Designing a nanobody against a DUF6221 family protein

The target is a DUF6221 family protein from Aquipuribacter hungaricus.

Target sequence, possibly a single domain: MVQRGASLPEQAGPGMVPLDRFVAARLDEDPVTSARERAEAEVKRHLLAAHARTRPFTVHRAGYEFALRVVAGIWADHPDYDPTWRP

Starting nanobody, numbered sequentially like the target: QVQLAESGGGLVQPGGSLRLSCSASGGTFPIFYMGWYRQAPGKQRELVASIAMGGPIDTNYADSVKGRFTISRDNVEKRVYLEMNNLKPEDTAVYYCNAIDIFKDYWGQGTQVTVSS

Nothing here is measured: all structures and outcomes are computed predictions.

1. Following Tyr33His, Ser50Thr and Asp58Ser in the binder, the complex shows greatly impaired predicted binding. All three original residues, Tyr33 in CDR1 and the others in CDR2, pack against target Phe57, and Tyr33 also reaches target Arg61 and Ala62. Disturbing this cluster may be the cost, but the variant cannot be placed reliably. The starting design remains the incumbent, our best so far.

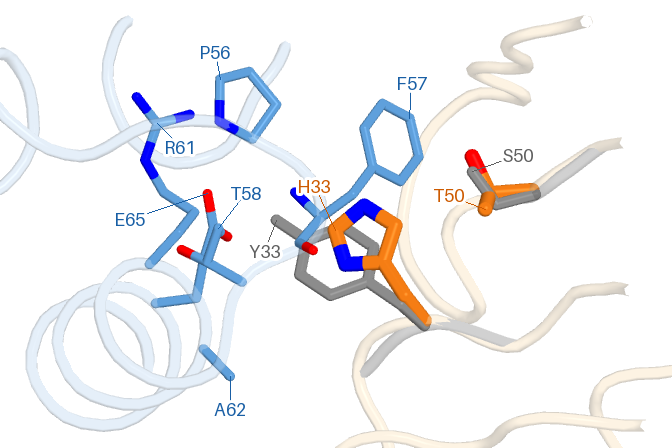
Tyr33His and Ser50Thr on the earlier pose near target Phe57, Arg61 and Ala62, with old side chains gray, new ones orange and target residues blue. Throughout, dashed lines are the polar contacts of just the one model drawn; the discussion ignores those that don't recur across predictions.

2. With Phe32Gln, Phe103Val and Lys104Leu present, the binder's hold is expected to loosen. Binder Phe32 lies across Ala62, Glu65, Phe66 and Arg69 of a target helix, while the two CDR3 residues only graze target Val59. Polar glutamine may cover that helix poorly, though its new position is uncertain.

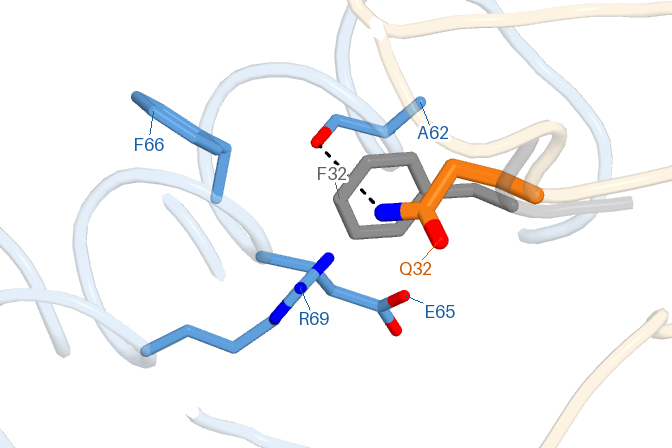
Phe32Gln beside target Ala62, Glu65, Phe66 and Arg69.

3. The binding prediction for Phe32Met, Tyr33Ile and Gly55Ser is a large loss. Two neighboring rings go at once, having covered the target helix and target Phe57; binder Gly55 only brushes target Asp82. No dependable arrangement emerges, but hydrophobic character alone at positions 32 and 33 may be insufficient.

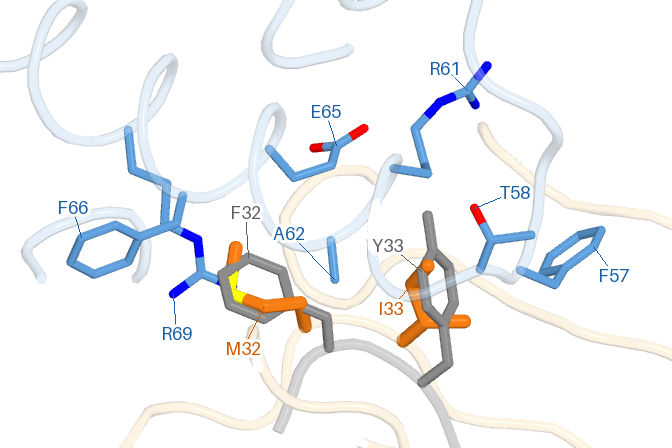
Phe32Met and Tyr33Ile with target Phe57, Arg61, Ala62 and Phe66.

4. In this model, Phe29Glu, Ser50Pro and Ile51Tyr appear to leave the binder far worse at binding, with no clear placement. A charge replaces the ring that rests on target Phe66. Near target Phe57, proline could distort the binder's strand and tyrosine could crowd it. Any of these might contribute.

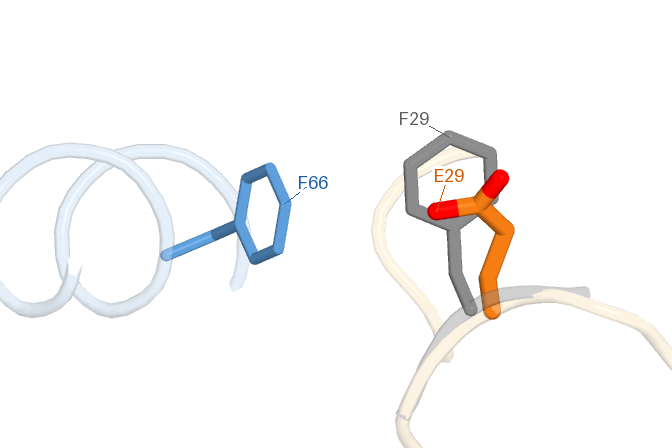
Phe29Glu, overlaid on the earlier pose, beside target Phe66.

5. Following Phe32Tyr, Tyr33His and Phe103Trp, predicted binding falls sharply. The original residues contact the target helix and target Phe57, with binder Phe103 just skimming target Val59; the new contacts are unresolved. Both trials containing His33 fare badly, hinting that a smaller, more polar ring fits poorly there, although neither isolates it.

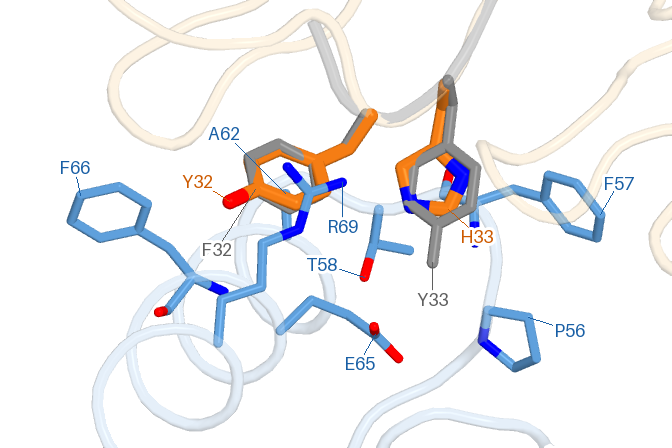
Tyr33His and Phe32Tyr, overlaid on the earlier pose, near target Phe57, Ala62 and Phe66.

6. Given Phe32Trp, Pro56Tyr and Ile102Thr, the modelled hold loosens. In the incumbent, Phe32 covers the target helix, Pro56 meets target Val17 and Pro18, and Ile102 sits against target Ala62, Gly63 and Phe66. Added bulk at two sites and polarity at the third could spoil that fit, but there is no trustworthy structure to check.

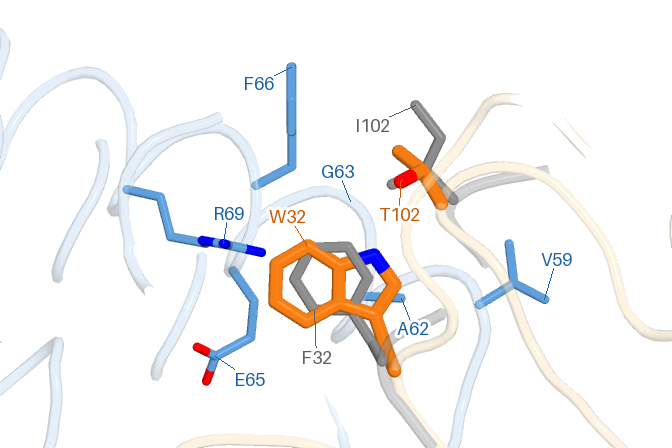
Phe32Trp and Ile102Thr with target Ala62, Gly63, Phe66 and Arg69.

7. The computed binding call for Pro56Asn and Lys104Glu is a loss. One swap removes the proline lying against target Val17 and Pro18; the other reverses a charge at the interface's edge, near target Val59. The variant's placement is doubtful, and we cannot separate the two effects.

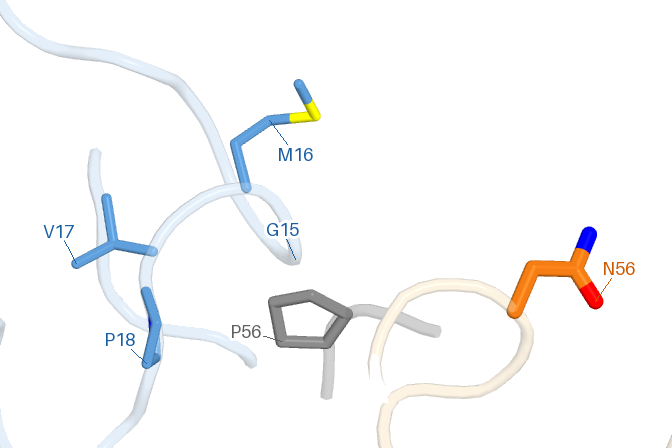
Pro56Asn, overlaid on the earlier pose, beside target Gly15 through Pro18.

8. Tyr33Phe and Ala52Arg appear to leave the modelled binder no better or worse at binding. Phe33 keeps the contacts with target Phe57, Arg61 and Ala62, suggesting that the hydroxyl is dispensable. Binder Ala52 hardly reaches target Phe57, whereas arginine forms a salt bridge with target Glu65. The pair brings no net benefit, so the incumbent stays.

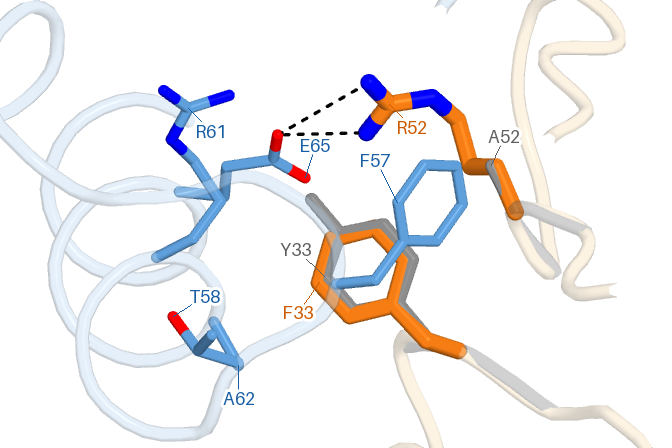
Tyr33Phe and Ala52Arg near target Phe57, Arg61 and Glu65, with the old binder laid onto the new pose.

9. Following Phe29Tyr, Ser50Met and Ile102Met, the complex shows greatly improved predicted binding. Met50 packs against target Phe57 as serine does, but offers more nonpolar surface. Met102 keeps target Phe66 while giving up Ala62 and Gly63, and Tyr29 loses steady contact with that same target ring. Flexible methionines may mold well to aromatic rings, though the contacts alone do not explain the gain. This becomes the incumbent.

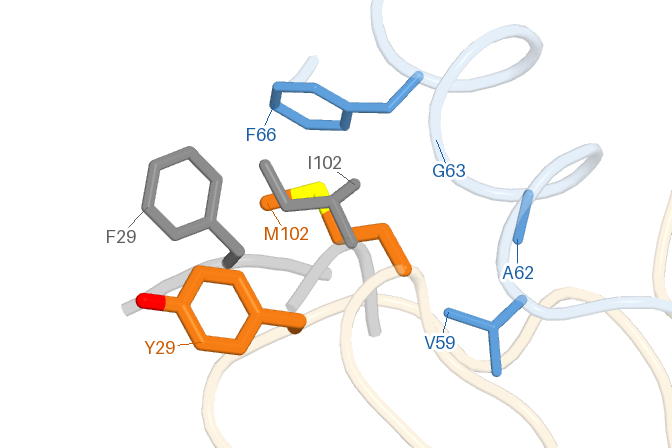
Ile102Met and Phe29Tyr with target Val59, Ala62, Gly63 and Phe66.

10. With Phe32Gln, Ile51Leu and Asp101Gly, the hold is predicted to loosen greatly. Gln32 retains only target Ala62, losing Glu65, Phe66 and Arg69. Binder positions 51 and 101 remain marginal contacts. Reduced helix coverage is a plausible cause, although glycine may also slacken CDR3.

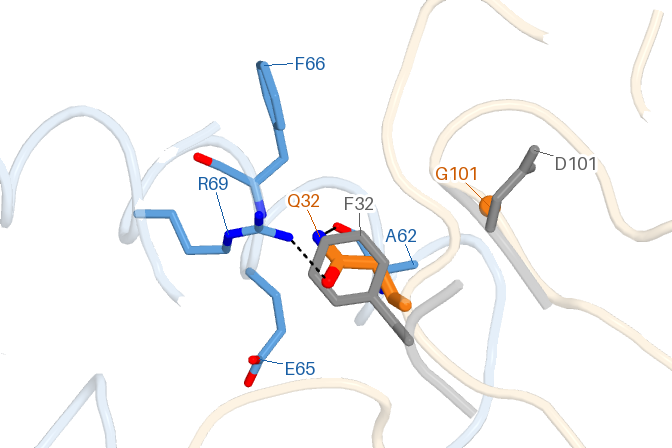
Phe32Gln and Asp101Gly with target Ala62, Glu65, Phe66 and Arg69.

11. The binding prediction for Phe32Ile, Met50Ser and Pro56Asp is a large loss. Ile32 keeps target Ala62 and Glu65 but not Phe66 or Arg69, and Ser50 offers target Phe57 a smaller partner. Asp56 makes only glancing contacts where proline packs against target Met16, Val17 and Pro18. Binder Pro30 newly meets target Pro87, and binder Met53 and Gly55 gain backbone hydrogen bonds to target Arg69 and Thr84, but these evidently do not compensate.

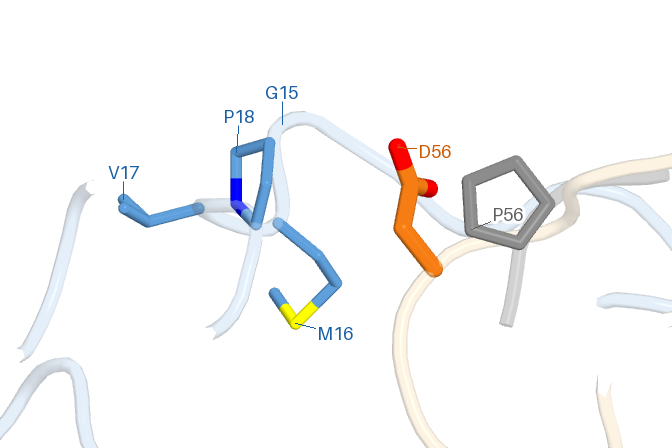
Pro56Asp beside target Gly15, Met16, Val17 and Pro18.

12. In this model, Tyr33Gly, Phe103Trp and Lys104Thr leave a far weaker binder. Gly33 loses target Arg61 and Ala62 and scarcely reaches target Phe57, which binder Ile100 now contacts. The two swapped CDR3 residues still only skim target Val59, so the missing ring at 33 seems the likeliest cause.

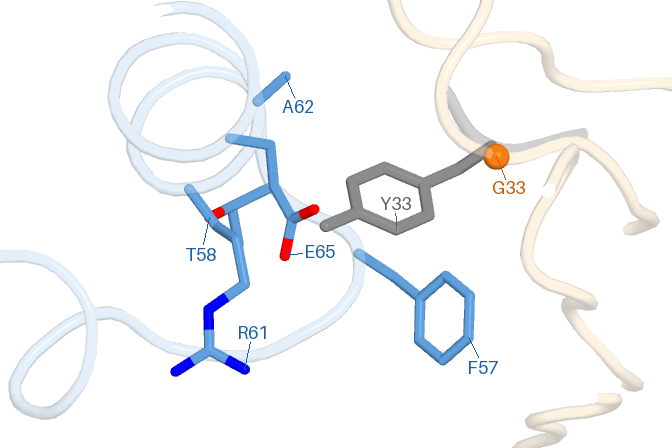
Tyr33Gly with target Phe57, Arg61 and Ala62.

13. Following Tyr33Glu and Thr59Val, computed binding is severely impaired, and the complex has no reliable arrangement. Binder Thr59 only grazes target Phe57, while Tyr33 packs against it. Glutamate might seem a good partner for nearby target Arg61, but the result suggests that ring packing matters more.

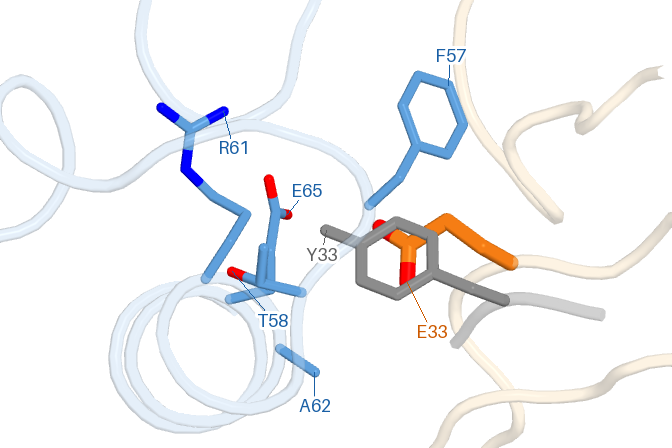
Tyr33Glu with target Phe57, Arg61 and Glu65.

14. With Pro56Gly and Lys104Ser in place, the predicted hold loosens. Proline's packing against target Met16, Val17 and Pro18 disappears, with glycine making no lasting contact, while binder position 104 still brushes target Val59. Lost surface and a more flexible CDR2 could both contribute.

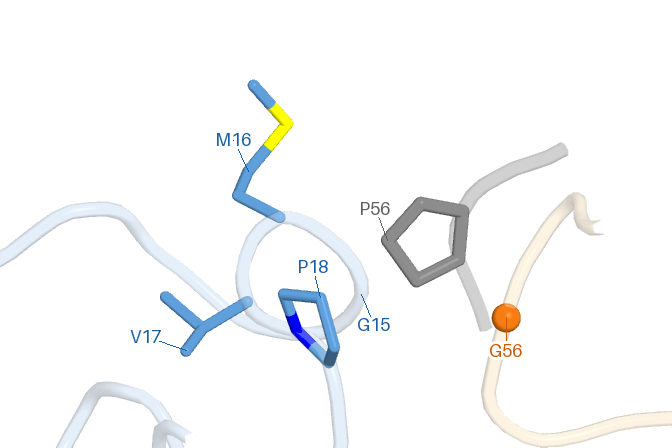
Pro56Gly beside target Gly15 through Pro18.

15. The computed binding call for Asp58Pro, Met102Ser and Lys104Val is a large loss. Pro58 engages target Phe57 more closely, but binder Pro56 loses target Val17, and binder Val104 stays peripheral. Ser102 still meets target Phe66, though a small polar side chain presumably covers that ring less well than methionine.

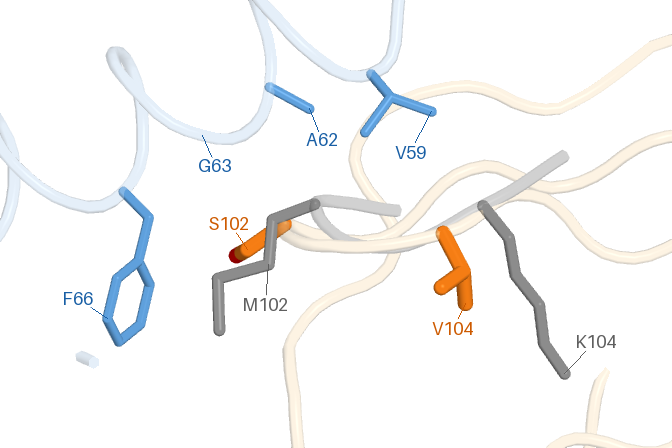
Met102Ser and Lys104Val with target Val59, Ala62, Gly63 and Phe66.

16. In this model, Phe32Ile, Tyr33Phe and Asp105Asn appear to leave the binder better at binding. Ile32 releases target Phe66 but keeps Ala62, Glu65 and Arg69. Phe33 preserves the tyrosine's contacts, and Asn105, like aspartate, just grazes target Val59. Binder Met53 and Gly55 gain backbone hydrogen bonds to target Arg69 and Thr84. These also accompany Ile32 in trial 11, so the smaller side chain may let CDR2 settle closer. All three swaps enter the incumbent.

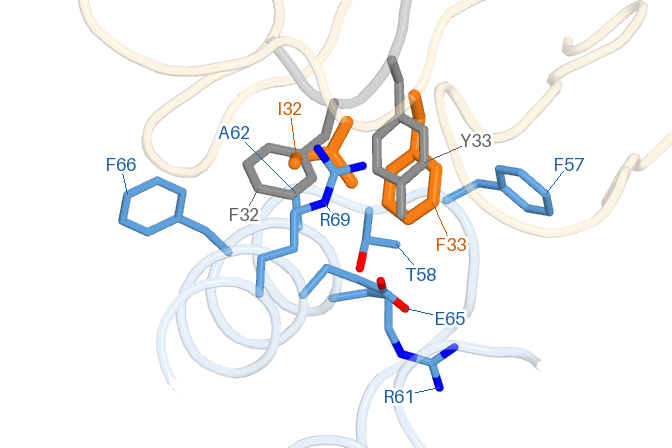
Tyr33Phe and Phe32Ile with target Phe57, Ala62, Glu65 and Arg69.

17. Following Ile32Val, Asp58Gly and Asp101Glu, predicted binding drops steeply. Valine shortens the side chain facing target Ala62, Glu65 and Arg69. Both binder aspartates have only slight target contact, but might support the shapes of their loops. With the new placement uncertain, the cause stays open.

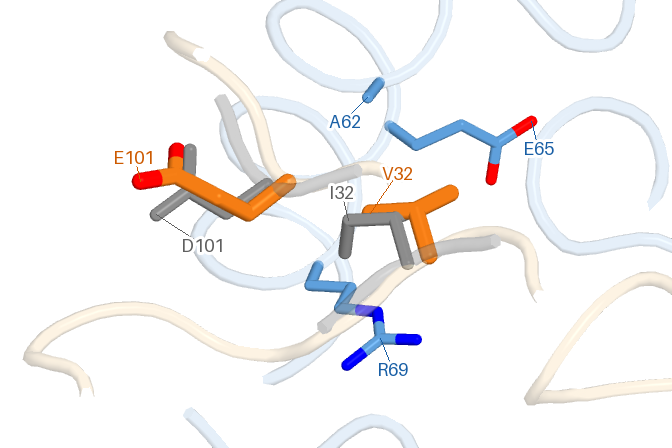
Ile32Val and Asp101Glu with target Ala62, Glu65 and Arg69.

18. Given Gly54Ala, Ile100Arg and Phe103Tyr, the hold is expected to loosen greatly. Binder Ile100 nestles against target Thr58 and Val59, whereas the other two sit at the margins. A long, charged arginine probably suits that compact contact poorly, though no dependable structure confirms it.

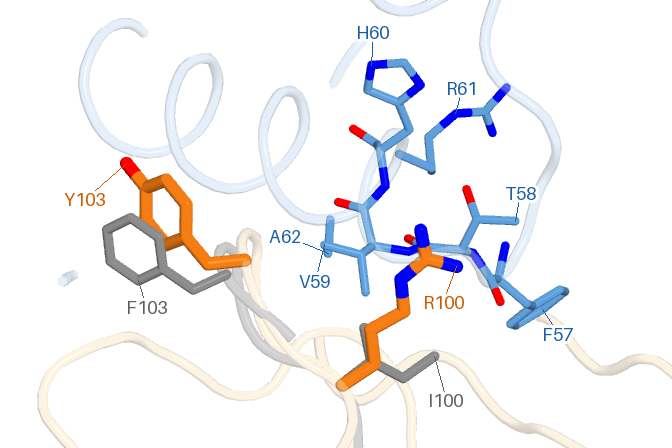
Ile100Arg and Phe103Tyr, overlaid on the earlier pose, near target Thr58 and Val59.

19. The binding prediction for Ala52Arg and Pro56Asn is a gain, and both are kept. Arg52 replaces a faint contact with target Phe57 with a salt bridge to target Glu65, despite the like charge of target Arg69 nearby. Asn56 keeps only Pro18 of the target's Gly15 to Pro18 stretch, while binder Asp58 now packs against target Phe57. These swaps appear without a gain in trials 7 and 8, so their value seems to depend on the surrounding sequence.

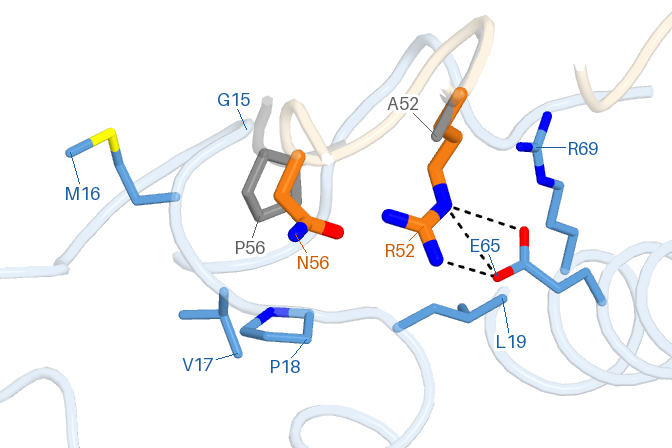
Pro56Asn and Ala52Arg with target Pro18, Glu65 and Arg69.

The best design combines the swaps of trials 9, 16 and 19. It has a confidently modelled interface and is predicted to bind far better than the start.

Its sequence: QVQLAESGGGLVQPGGSLRLSCSASGGTYPIIFMGWYRQAPGKQRELVAMIRMGGNIDTNYADSVKGRFTISRDNVEKRVYLEMNNLKPEDTAVYYCNAIDMFKNYWGQGTQVTVSS

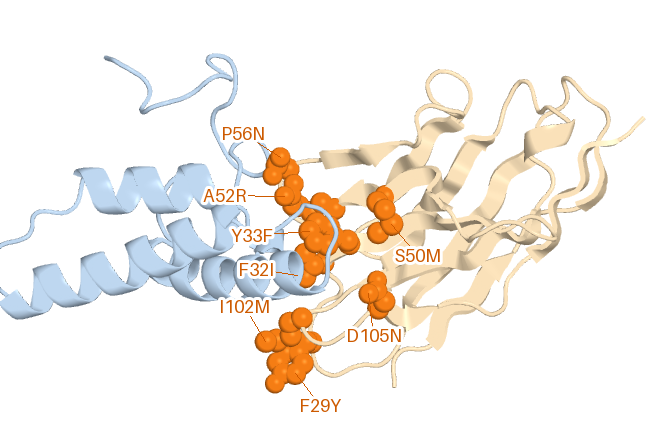
The whole final complex, with the target pale blue, the binder pale orange and side chains that differ from the start as orange spheres.

What does this target want? The predictions favor nonpolar cover for its Phe57, its Phe66 and the helix surface between them. On the binder, that means phenylalanine or tyrosine at 33 and methionine at 50 around target Phe57, supported by binder Asp58 and Asn60. Binder Met102, Pro30 and Tyr29, back in contact in the final model, surround target Phe66. Binder Ile32 lies along the helix, and Ile100 meets target Thr58 and Val59.

Around this core, the predictions favor polar links from CDR2: Arg52 to target Glu65, and backbone hydrogen bonds from Met53 and Gly55 to target Arg69 and Thr84. Binder position 56 reaches target Pro18 with proline or, in the final setting, asparagine.

They disfavor designs with glycine, glutamate, histidine or isoleucine at binder position 33, glutamine at 32, small polar residues at 102, arginine at 100, or glycine or aspartate at 56. Every trial combines swaps, so each of these single-position preferences remains an inference.